Fitting a nanobody to a bacterial cytochrome c

The target was a cytochrome c from a Gammaproteobacteria bacterium, possibly one domain of the full protein. The site was a largely helical surface where methionines, phenylalanines and glycines lay among polar and positively charged side chains.

The target sequence: MADAKGDIAYRQGAFKVVGGHMSSMVAIMRGQVRQENFAMHAQGMADIAKVIPSVFPEGSGEGKTEALAKIWTDKAGFEKRVNDFTSAAEGLAAAASGGDMSQIGPAFRKLGGSCKGCQDNYREEH

The starting binder, a nanobody of 114 residues: QVQLQESGGGLVQAGGSLRLSCAASGSISDNDGMGWYRQAPGKQREFVAISLFFFDEYAGSVKGRFTISRDNAKNTVYLQMNSLEPEDTAVYYCNVLRDFRHYWGQGTQVTVSA

Computed backbone of the complex, before any changes:
């Protein structure tokens, strides 16, 4: 159906946004440049995270990889991983906006760990 | 806190390959960034590659030619450098990024002759 193809295209775009914010934040940290923009990227991550729970509607699976099918066959496990990601993104945004350097590092590591958790159980071709 | 020791540098002809290694003496977790920077004569140190979680990032000038990898059991990061060009000549520094701080090795010289 047209809705399924549209949902897949949207989901792919949403994850590119996630990747872009992550890449930019890493670049800021490694290059110690544009540090004033870190909070904006952290907030952008929290913003895009708000839609991630909804981009996996029933019937939008391709079934090409076992990891993709697992999203719908293990809903509770997948929902937990998505919740970990959204919570971590919100935590990073809060730490970055508050300027508390002692909180930004741990929050960033938590976000990265949640991304790895989803990556290990999810694969989608570009 | 983290001590870093690079190895694998040397002289190579253009088009050749080298593999750099960097061993860390302290604990390195999956949450630490491990990477490589380089500094050519008369230039500022520049980013080459970093591995952080599932995330590998490369400078545009080396993308497609260099590959970063890590072996966390050995606290070691590698840089496989293929299709080397004279412009890659530099001292290559190992880097650990932890809590917005950079830790550096002493560097290893890579020289690419025409």
């Amino acid at each position: 159906m047209a809705d399924a193809k549209g949902d897949i295209a949207y989901r792919q775009g949403a994850f590119k946004v996630v990747g872009g914010h992550m890449s930019s934040m890493v670049a800021i940290m490694r290059g110690q440049v544009r540090q004033e923009n870190f909070a904006m990227h952290a907030q952008g991550m929290a913003d895009i995270a708000k839609v991630i729970p909804s981009v996996f509607p029933e019937g939008s699976g391709e079934g090409k990889t076992e990891a993709l099918a697992k999203i719908w066959t293990d809903k509770a496990g997948f929902e937990k991983r998505v919740n970990d990601f959204t919570s971590a993104a919100e935590g990073l945004a809060a730490a970055a906006s508050g300027g508390d350097m002692s909180q930004i590092g741990p929050a960033f590591r938590k976000l990265g760990g949640s991304c790895k958790g989803c990556q290990d159980n999810y694969r989608e071709e570009h | 806190q983290v001590q870093l020791q690079e190895s694998g540098g040397g002289l190579v002809q253009a088009g050749g390959s080298l593999r750099l290694s960097c061993a860390a003496s302290g604990s390195i977790s999956d949450n630490d960034g491990m990477g490589w920077y380089r500094q050519a004569p008369g230039k500022q140190r520049e980013f080459v590659a970093i591995s952080l979680f599932f995330f590998d990032e490369y400078a545009g000038s080396v993308k497609g030619r260099f590959t970063i990898s890590r072996d966390n059991a050995k606290n070691t990061v590698y840089l496989q450098m293929n299709s080397l060009e004279p412009e890659d000549t530099a001292v290559y520094y190992c880097n650990v990024l932890r809590d917005f701080r950079h830790y550096w090795g002493q560097g290893t010289q890579v020289t690419v002759s025409a």

Numbering runs sequentially along each chain, rather than by an antibody scheme, and every mutation was in the binder. All structures and binding outcomes here were computed, and none was measured.

The starting design, which the model could not place reliably on the target, served as the current lead. The first mutant combined F53H in CDR2 with F100D and H102F in CDR3, so there were no trustworthy contacts to go on. By the model, it was less likely to bind. It had no settled position either, leaving the loss unexplained.

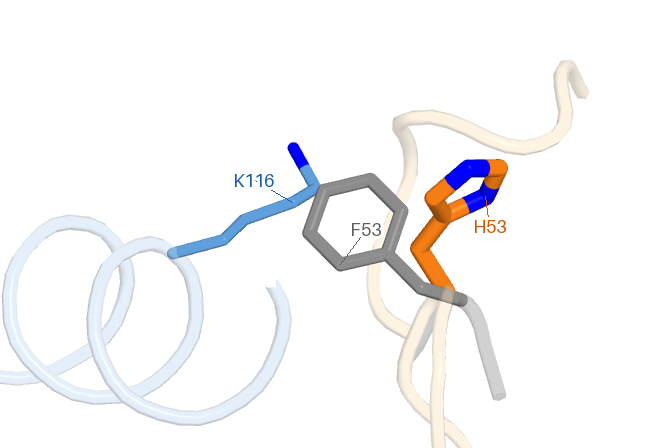
F53H near the target's K116, with the old binder laid onto the new pose; close-ups show old side chains gray, new ones orange and target residues blue. Here and below, any dashes link polar atoms that lie close in one sampled model; the description keeps to bonds found in a majority of the models.

Next came D99G alone, removing a negative charge from CDR3 of the same unplaced design. The mutant was far more likely to bind, by the model, and became the current lead. The binder now had a defined position, although G99 only grazed the target's M29 and I104. Losing the aspartate may have spared a charge from hydrophobic surroundings, or let the loop bend into place.

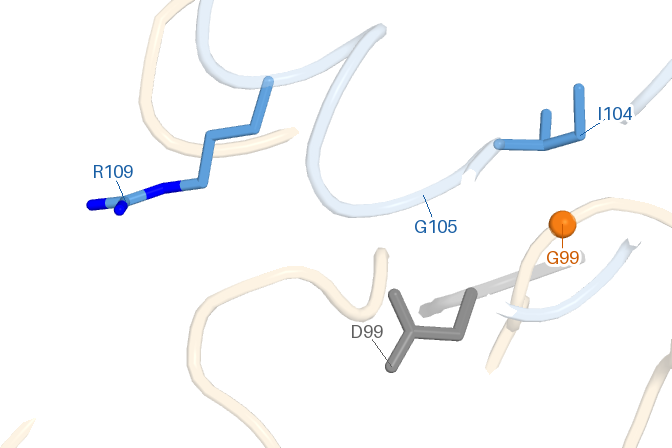
D99G with the target's I104, G105 and R109.

F54W and H102W were then tried together. F54 had rested against the target's F108, R109, G112 and K116, while H102 touched its R30 and Q32 and hydrogen-bonded to the backbone of its M29 and R30. The model judged this mutant much less likely to bind. No reliable pose remained. Two larger rings at once may have been hard to accommodate, but neither could be blamed individually.

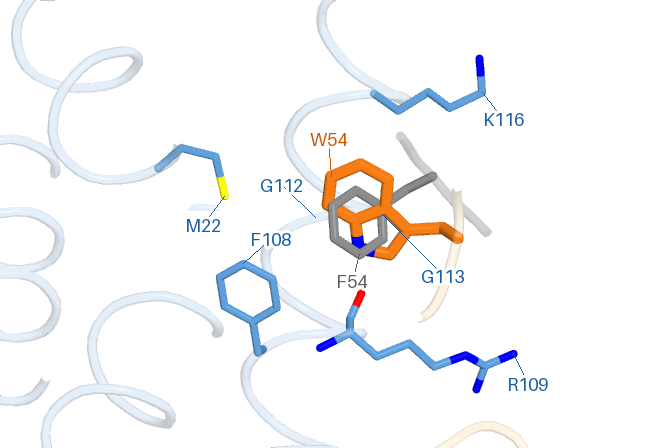
F54W beside the target's M22, F108, R109, G112, G113 and K116.

Another mutant changed CDR3 with L97I, F100L and H102W. L97 had touched the target's M29, F100 had spread across its I28, M29, Q35, F38, M101 and I104, and H102 lay by its R30 and Q32. Binding became more likely, by the model, and all three mutations entered the current lead. I97 still touched the target's M29, and L100 settled on its F38 and I104. W102 kept the bond to the target's M29 backbone and packed against its M29, Q32 and Q35. Elsewhere, binder D30 gained a salt bridge to target R109. The smaller leucine perhaps made room for the tryptophan, though the credit belonged to the set.

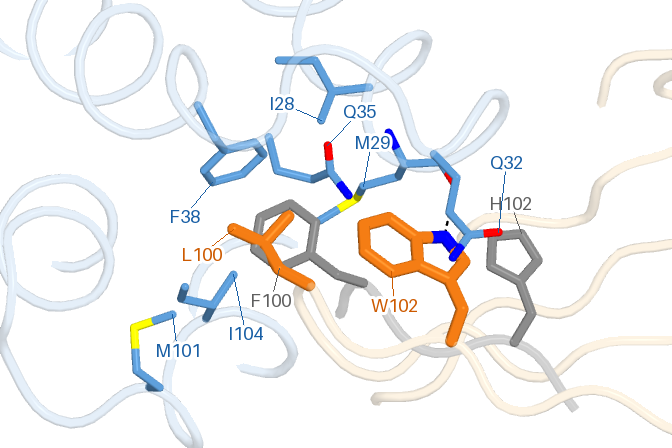
F100L and H102W among the target's I28, M29, Q32, Q35, F38, M101 and I104.

F53L and G99K followed. F53 had packed against the target's F108 and R109, and G99 had brushed its M29, I104 and G105. This pair left the binder far less likely to bind in the model, with no dependable placement. A long, charged lysine plausibly did not fit where glycine had sat, although the leucine's share was unknown.

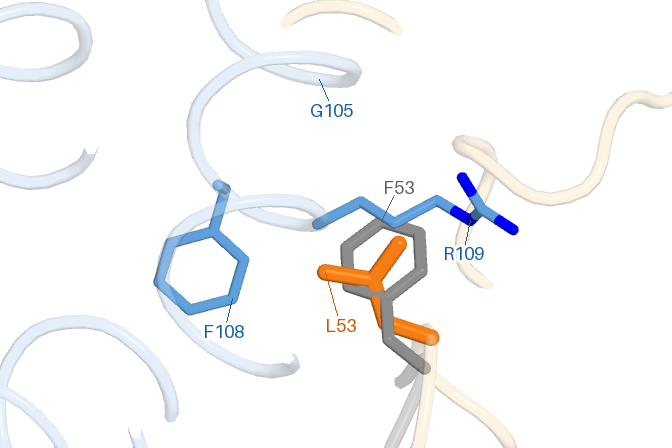
F53L near the target's G105, F108 and R109.

M34V in CDR1 was paired with F54W. M34 had made no lasting target contact, and F54 now lay over the target's G112 and G113. By the model, the mutant was more likely to bind, and it took over as the current lead. V34 also stayed off the target, but W54 reached its M22, F108 and G112, and binder N31 gained a hydrogen bond to target R109. Glycine leaves a helix surface open, which may suit a broad ring. Both tryptophans that had fared poorly together were now present, so their effect apparently depended on the other residues, possibly including V34.

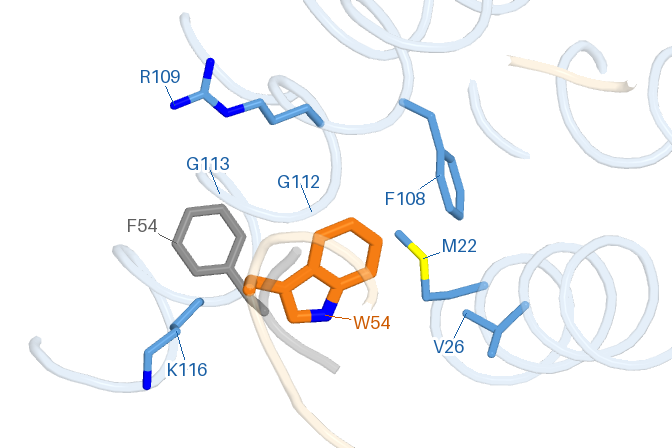
F54W with the target's M22, V26, F108, R109, G112, G113 and K116.

N31D was combined with the reversion W102H. N31 had touched the target's P106 and bonded to its R109, while W102 covered its M29 and Q32. The model rated this mutant less likely to bind. D31 formed a salt bridge with the target's R109, and H102 hydrogen-bonded to its Q32 and M29 backbone. However, binder residues 52, 97 and 102 all lost hydrophobic packing on the target's F108 or M29. The new polar contacts seemingly did not make up for it.

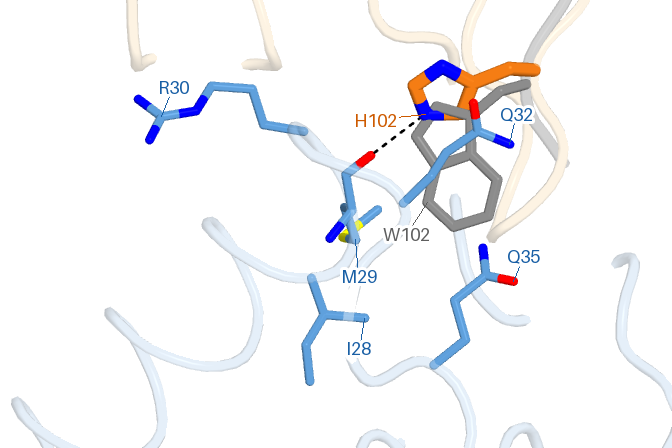
W102H beside the target's I28, M29, R30, Q32 and Q35.

G99S and L100Q altered neighbors in CDR3, where G99 had skimmed the target and L100 had pressed against its F38 and I104. Binding was far less likely, by the model, and the pose became uncertain. Glutamine probably suited that oily patch poorly, since burying an amide without partners is costly, but serine was not tested separately.

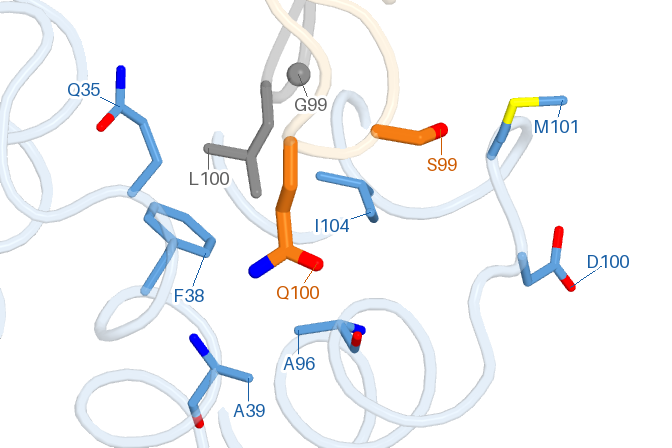
L100Q and G99S near the target's Q35, F38, M101 and I104.

The next mutant carried D30N, L52I and L100K. D30 had paired with the target's R109, L52 had touched its V26, M29 and F108, and L100 its F38 and I104. The model found it much less likely to bind and could not position it with confidence. It neutralized a salt-bridge partner, reshaped one hydrophobic side chain and charged another, any of which could have mattered.

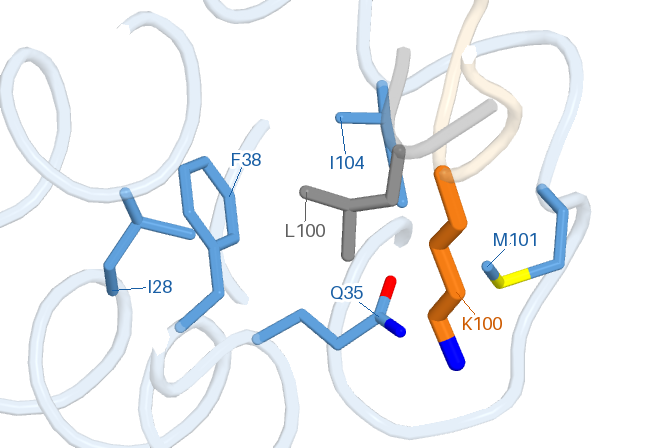
L100K, with the mutant laid onto the earlier design's pose, near the target's I28, Q35, F38, M101 and I104.

N31Y and L52Q replaced the asparagine beside the target's P106 and R109 and the leucine on its V26, M29 and F108. The result was far less likely to bind, by the model, and lacked a credible pose. A polar group on that hydrophobic patch was a plausible cause, as was crowding by the tyrosine.

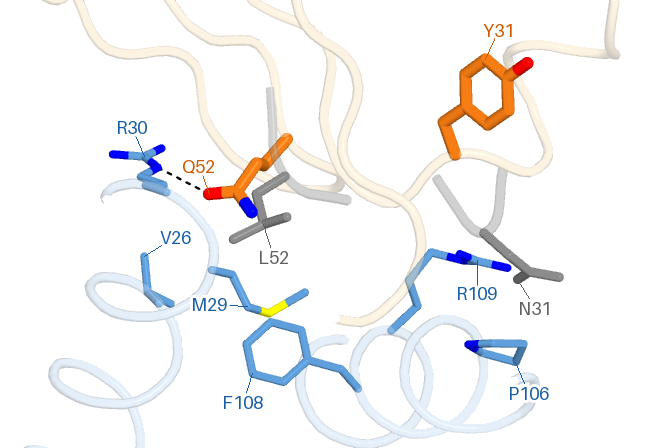
L52Q and N31Y with the target's V26, M29, R30, P106, F108 and R109.

L52I returned alongside F53K and W102L. The old residues had covered the target's V26, M29 and F108, its F108 and R109, and its M29 and Q32, respectively. By the model, this mutant was much less likely to bind. I52 scarcely reached the target's F108, L102 retained only its Q32, and K53 put a positive charge close to its R109. Thinner packing and charge repulsion probably both contributed.

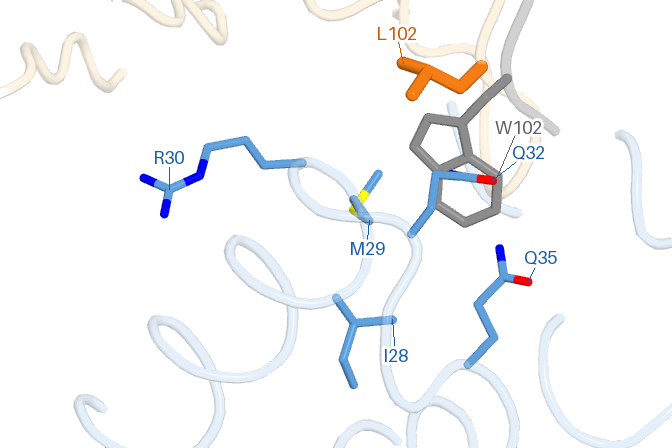
W102L beside the target's I28, M29, R30, Q32 and Q35.

D30L, L52F and W54I were tested next. D30 had supplied the salt bridge to target R109, L52 sat on the target's V26, M29 and F108, and W54 on its M22, F108 and G112. The modelled likelihood of binding fell. L30 touched the target's R109 without pairing charges, F52 lost its V26, and I54 kept only its G112. Hydrophobic character alone seemed insufficient without the matching shape.

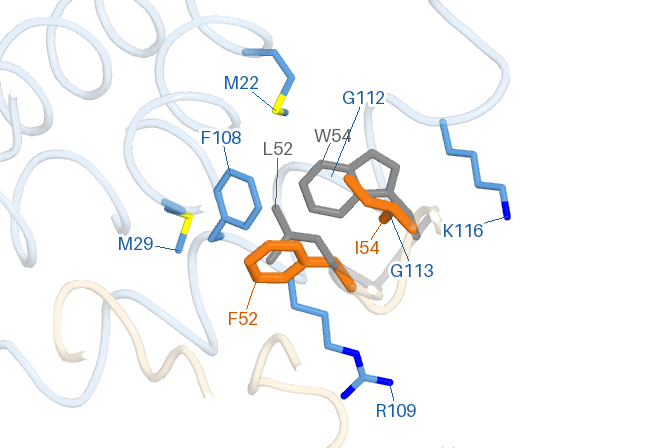
W54I and L52F among the target's M22, M29, F108, R109, G112, G113 and K116.

D30E, F53L and F55W changed residues that had touched the target's R109, its F108 and R109, and its V26, respectively. The mutant was about as likely to bind, by the model, and the current lead stood. E30 preserved the salt bridge, L53 kept the target's F108, and W55 just brushed its G112. Binder W54 shifted from the target's M22 and F108 toward its R109 and G113, so gains and losses may have balanced. Leucine was tolerable at 53 here, casting more suspicion on G99K in the earlier pair.

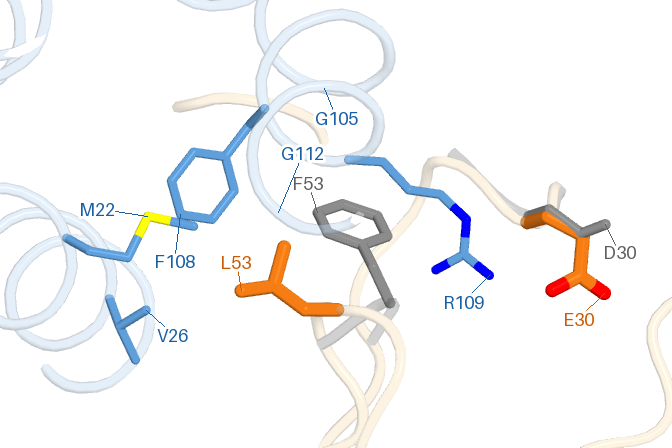
F53L and D30E with the target's M22, V26, G105, F108, R109 and G112.

D30S and G99S then replaced the aspartate paired with the target's R109 and the glycine skimming its M29, I104 and G105. The model saw little change in the likelihood of binding, and neither was kept. S30 hydrogen-bonded to the target's R109, and S99 to the backbone of its M101, S102 and G105, perhaps offsetting packing lost by binder L52. The salt bridge thus appeared replaceable, and L100Q became the likelier cause of the earlier loss with G99S.

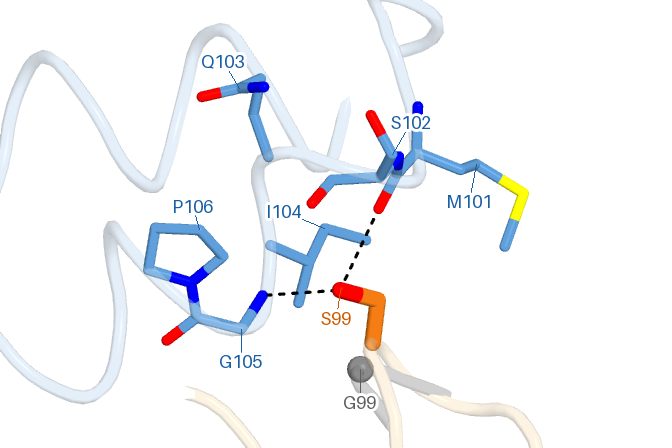
G99S beside the target's M101, S102, Q103, I104, G105 and P106.

Another mutant joined D30N, F53I and I97L, at positions that had touched the target's R109, its F108 and R109, and its M29. It was less likely to bind, by the model. L97 kept the target's M29, but N30 merely rested against its R109, I53 made no steady contact, and binder L52 slipped off its M29 and F108. Loosened CDR2 packing and the missing polar bond may have added up.

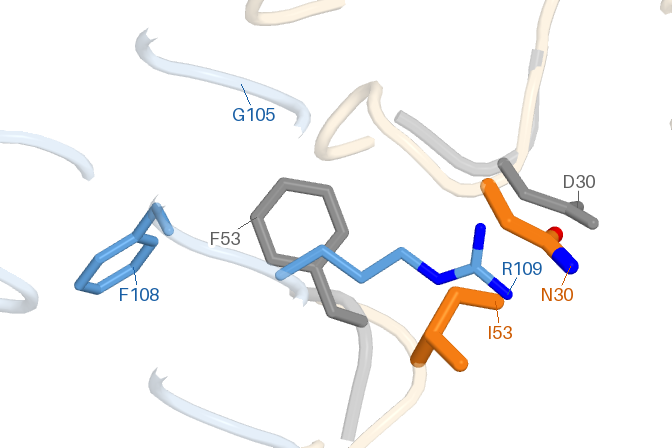
D30N and F53I near the target's G105, F108 and R109.

S29T changed a CDR1 residue with no sustained target contact. The model found binding neither clearly more nor less likely, and the current lead remained. T29 also stayed clear of the target, which probably explained the indifference.

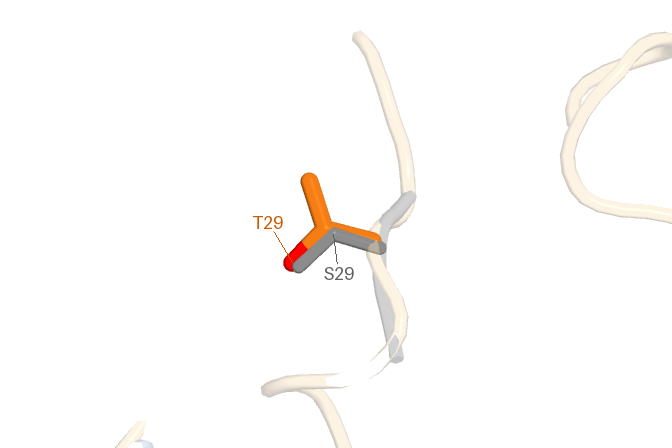
S29T, with no target residue close enough to be drawn.

The best design overall carried M34V, F54W, L97I, D99G, F100L and H102W. By the model it was far more likely to bind than the start, although its predicted interface was only moderately confident.

Its sequence: QVQLQESGGGLVQAGGSLRLSCAASGSISDNDGVGWYRQAPGKQREFVAISLFWFDEYAGSVKGRFTISRDNAKNTVYLQMNSLEPEDTAVYYCNVIRGLRWYWGQGTQVTVSA

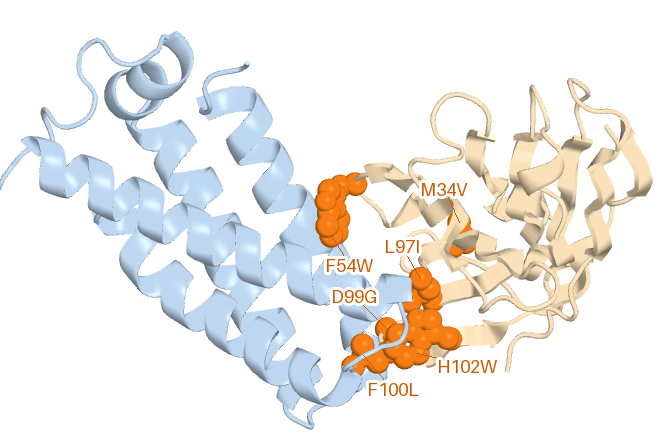
The whole final complex, with the target pale blue, the binder pale orange and side chains that differ from the start as orange spheres.

The predictions favored hydrophobic side chains of particular shapes. In CDR2, L52, F53, W54 and F55 covered the target's M22, V26, M29, F108 and G112. In CDR3, I97 and W102 met its M29, and L100 its F38 and I104. Binder position 99 was best kept small, as glycine or perhaps serine.

Around that core, the model favored a charged or hydrogen-bonding partner for the target's R109 at binder position 30, supported by N31. The binder's Y37, F47, I50 and E57 engaged target R30, and its W104 bonded to target Q32, though none was varied. The predictions argued against polar or charged side chains at binder positions 52 and 100, long or charged ones at 99, and positive charge near target R109, with the caution that most of this evidence came from combined mutations.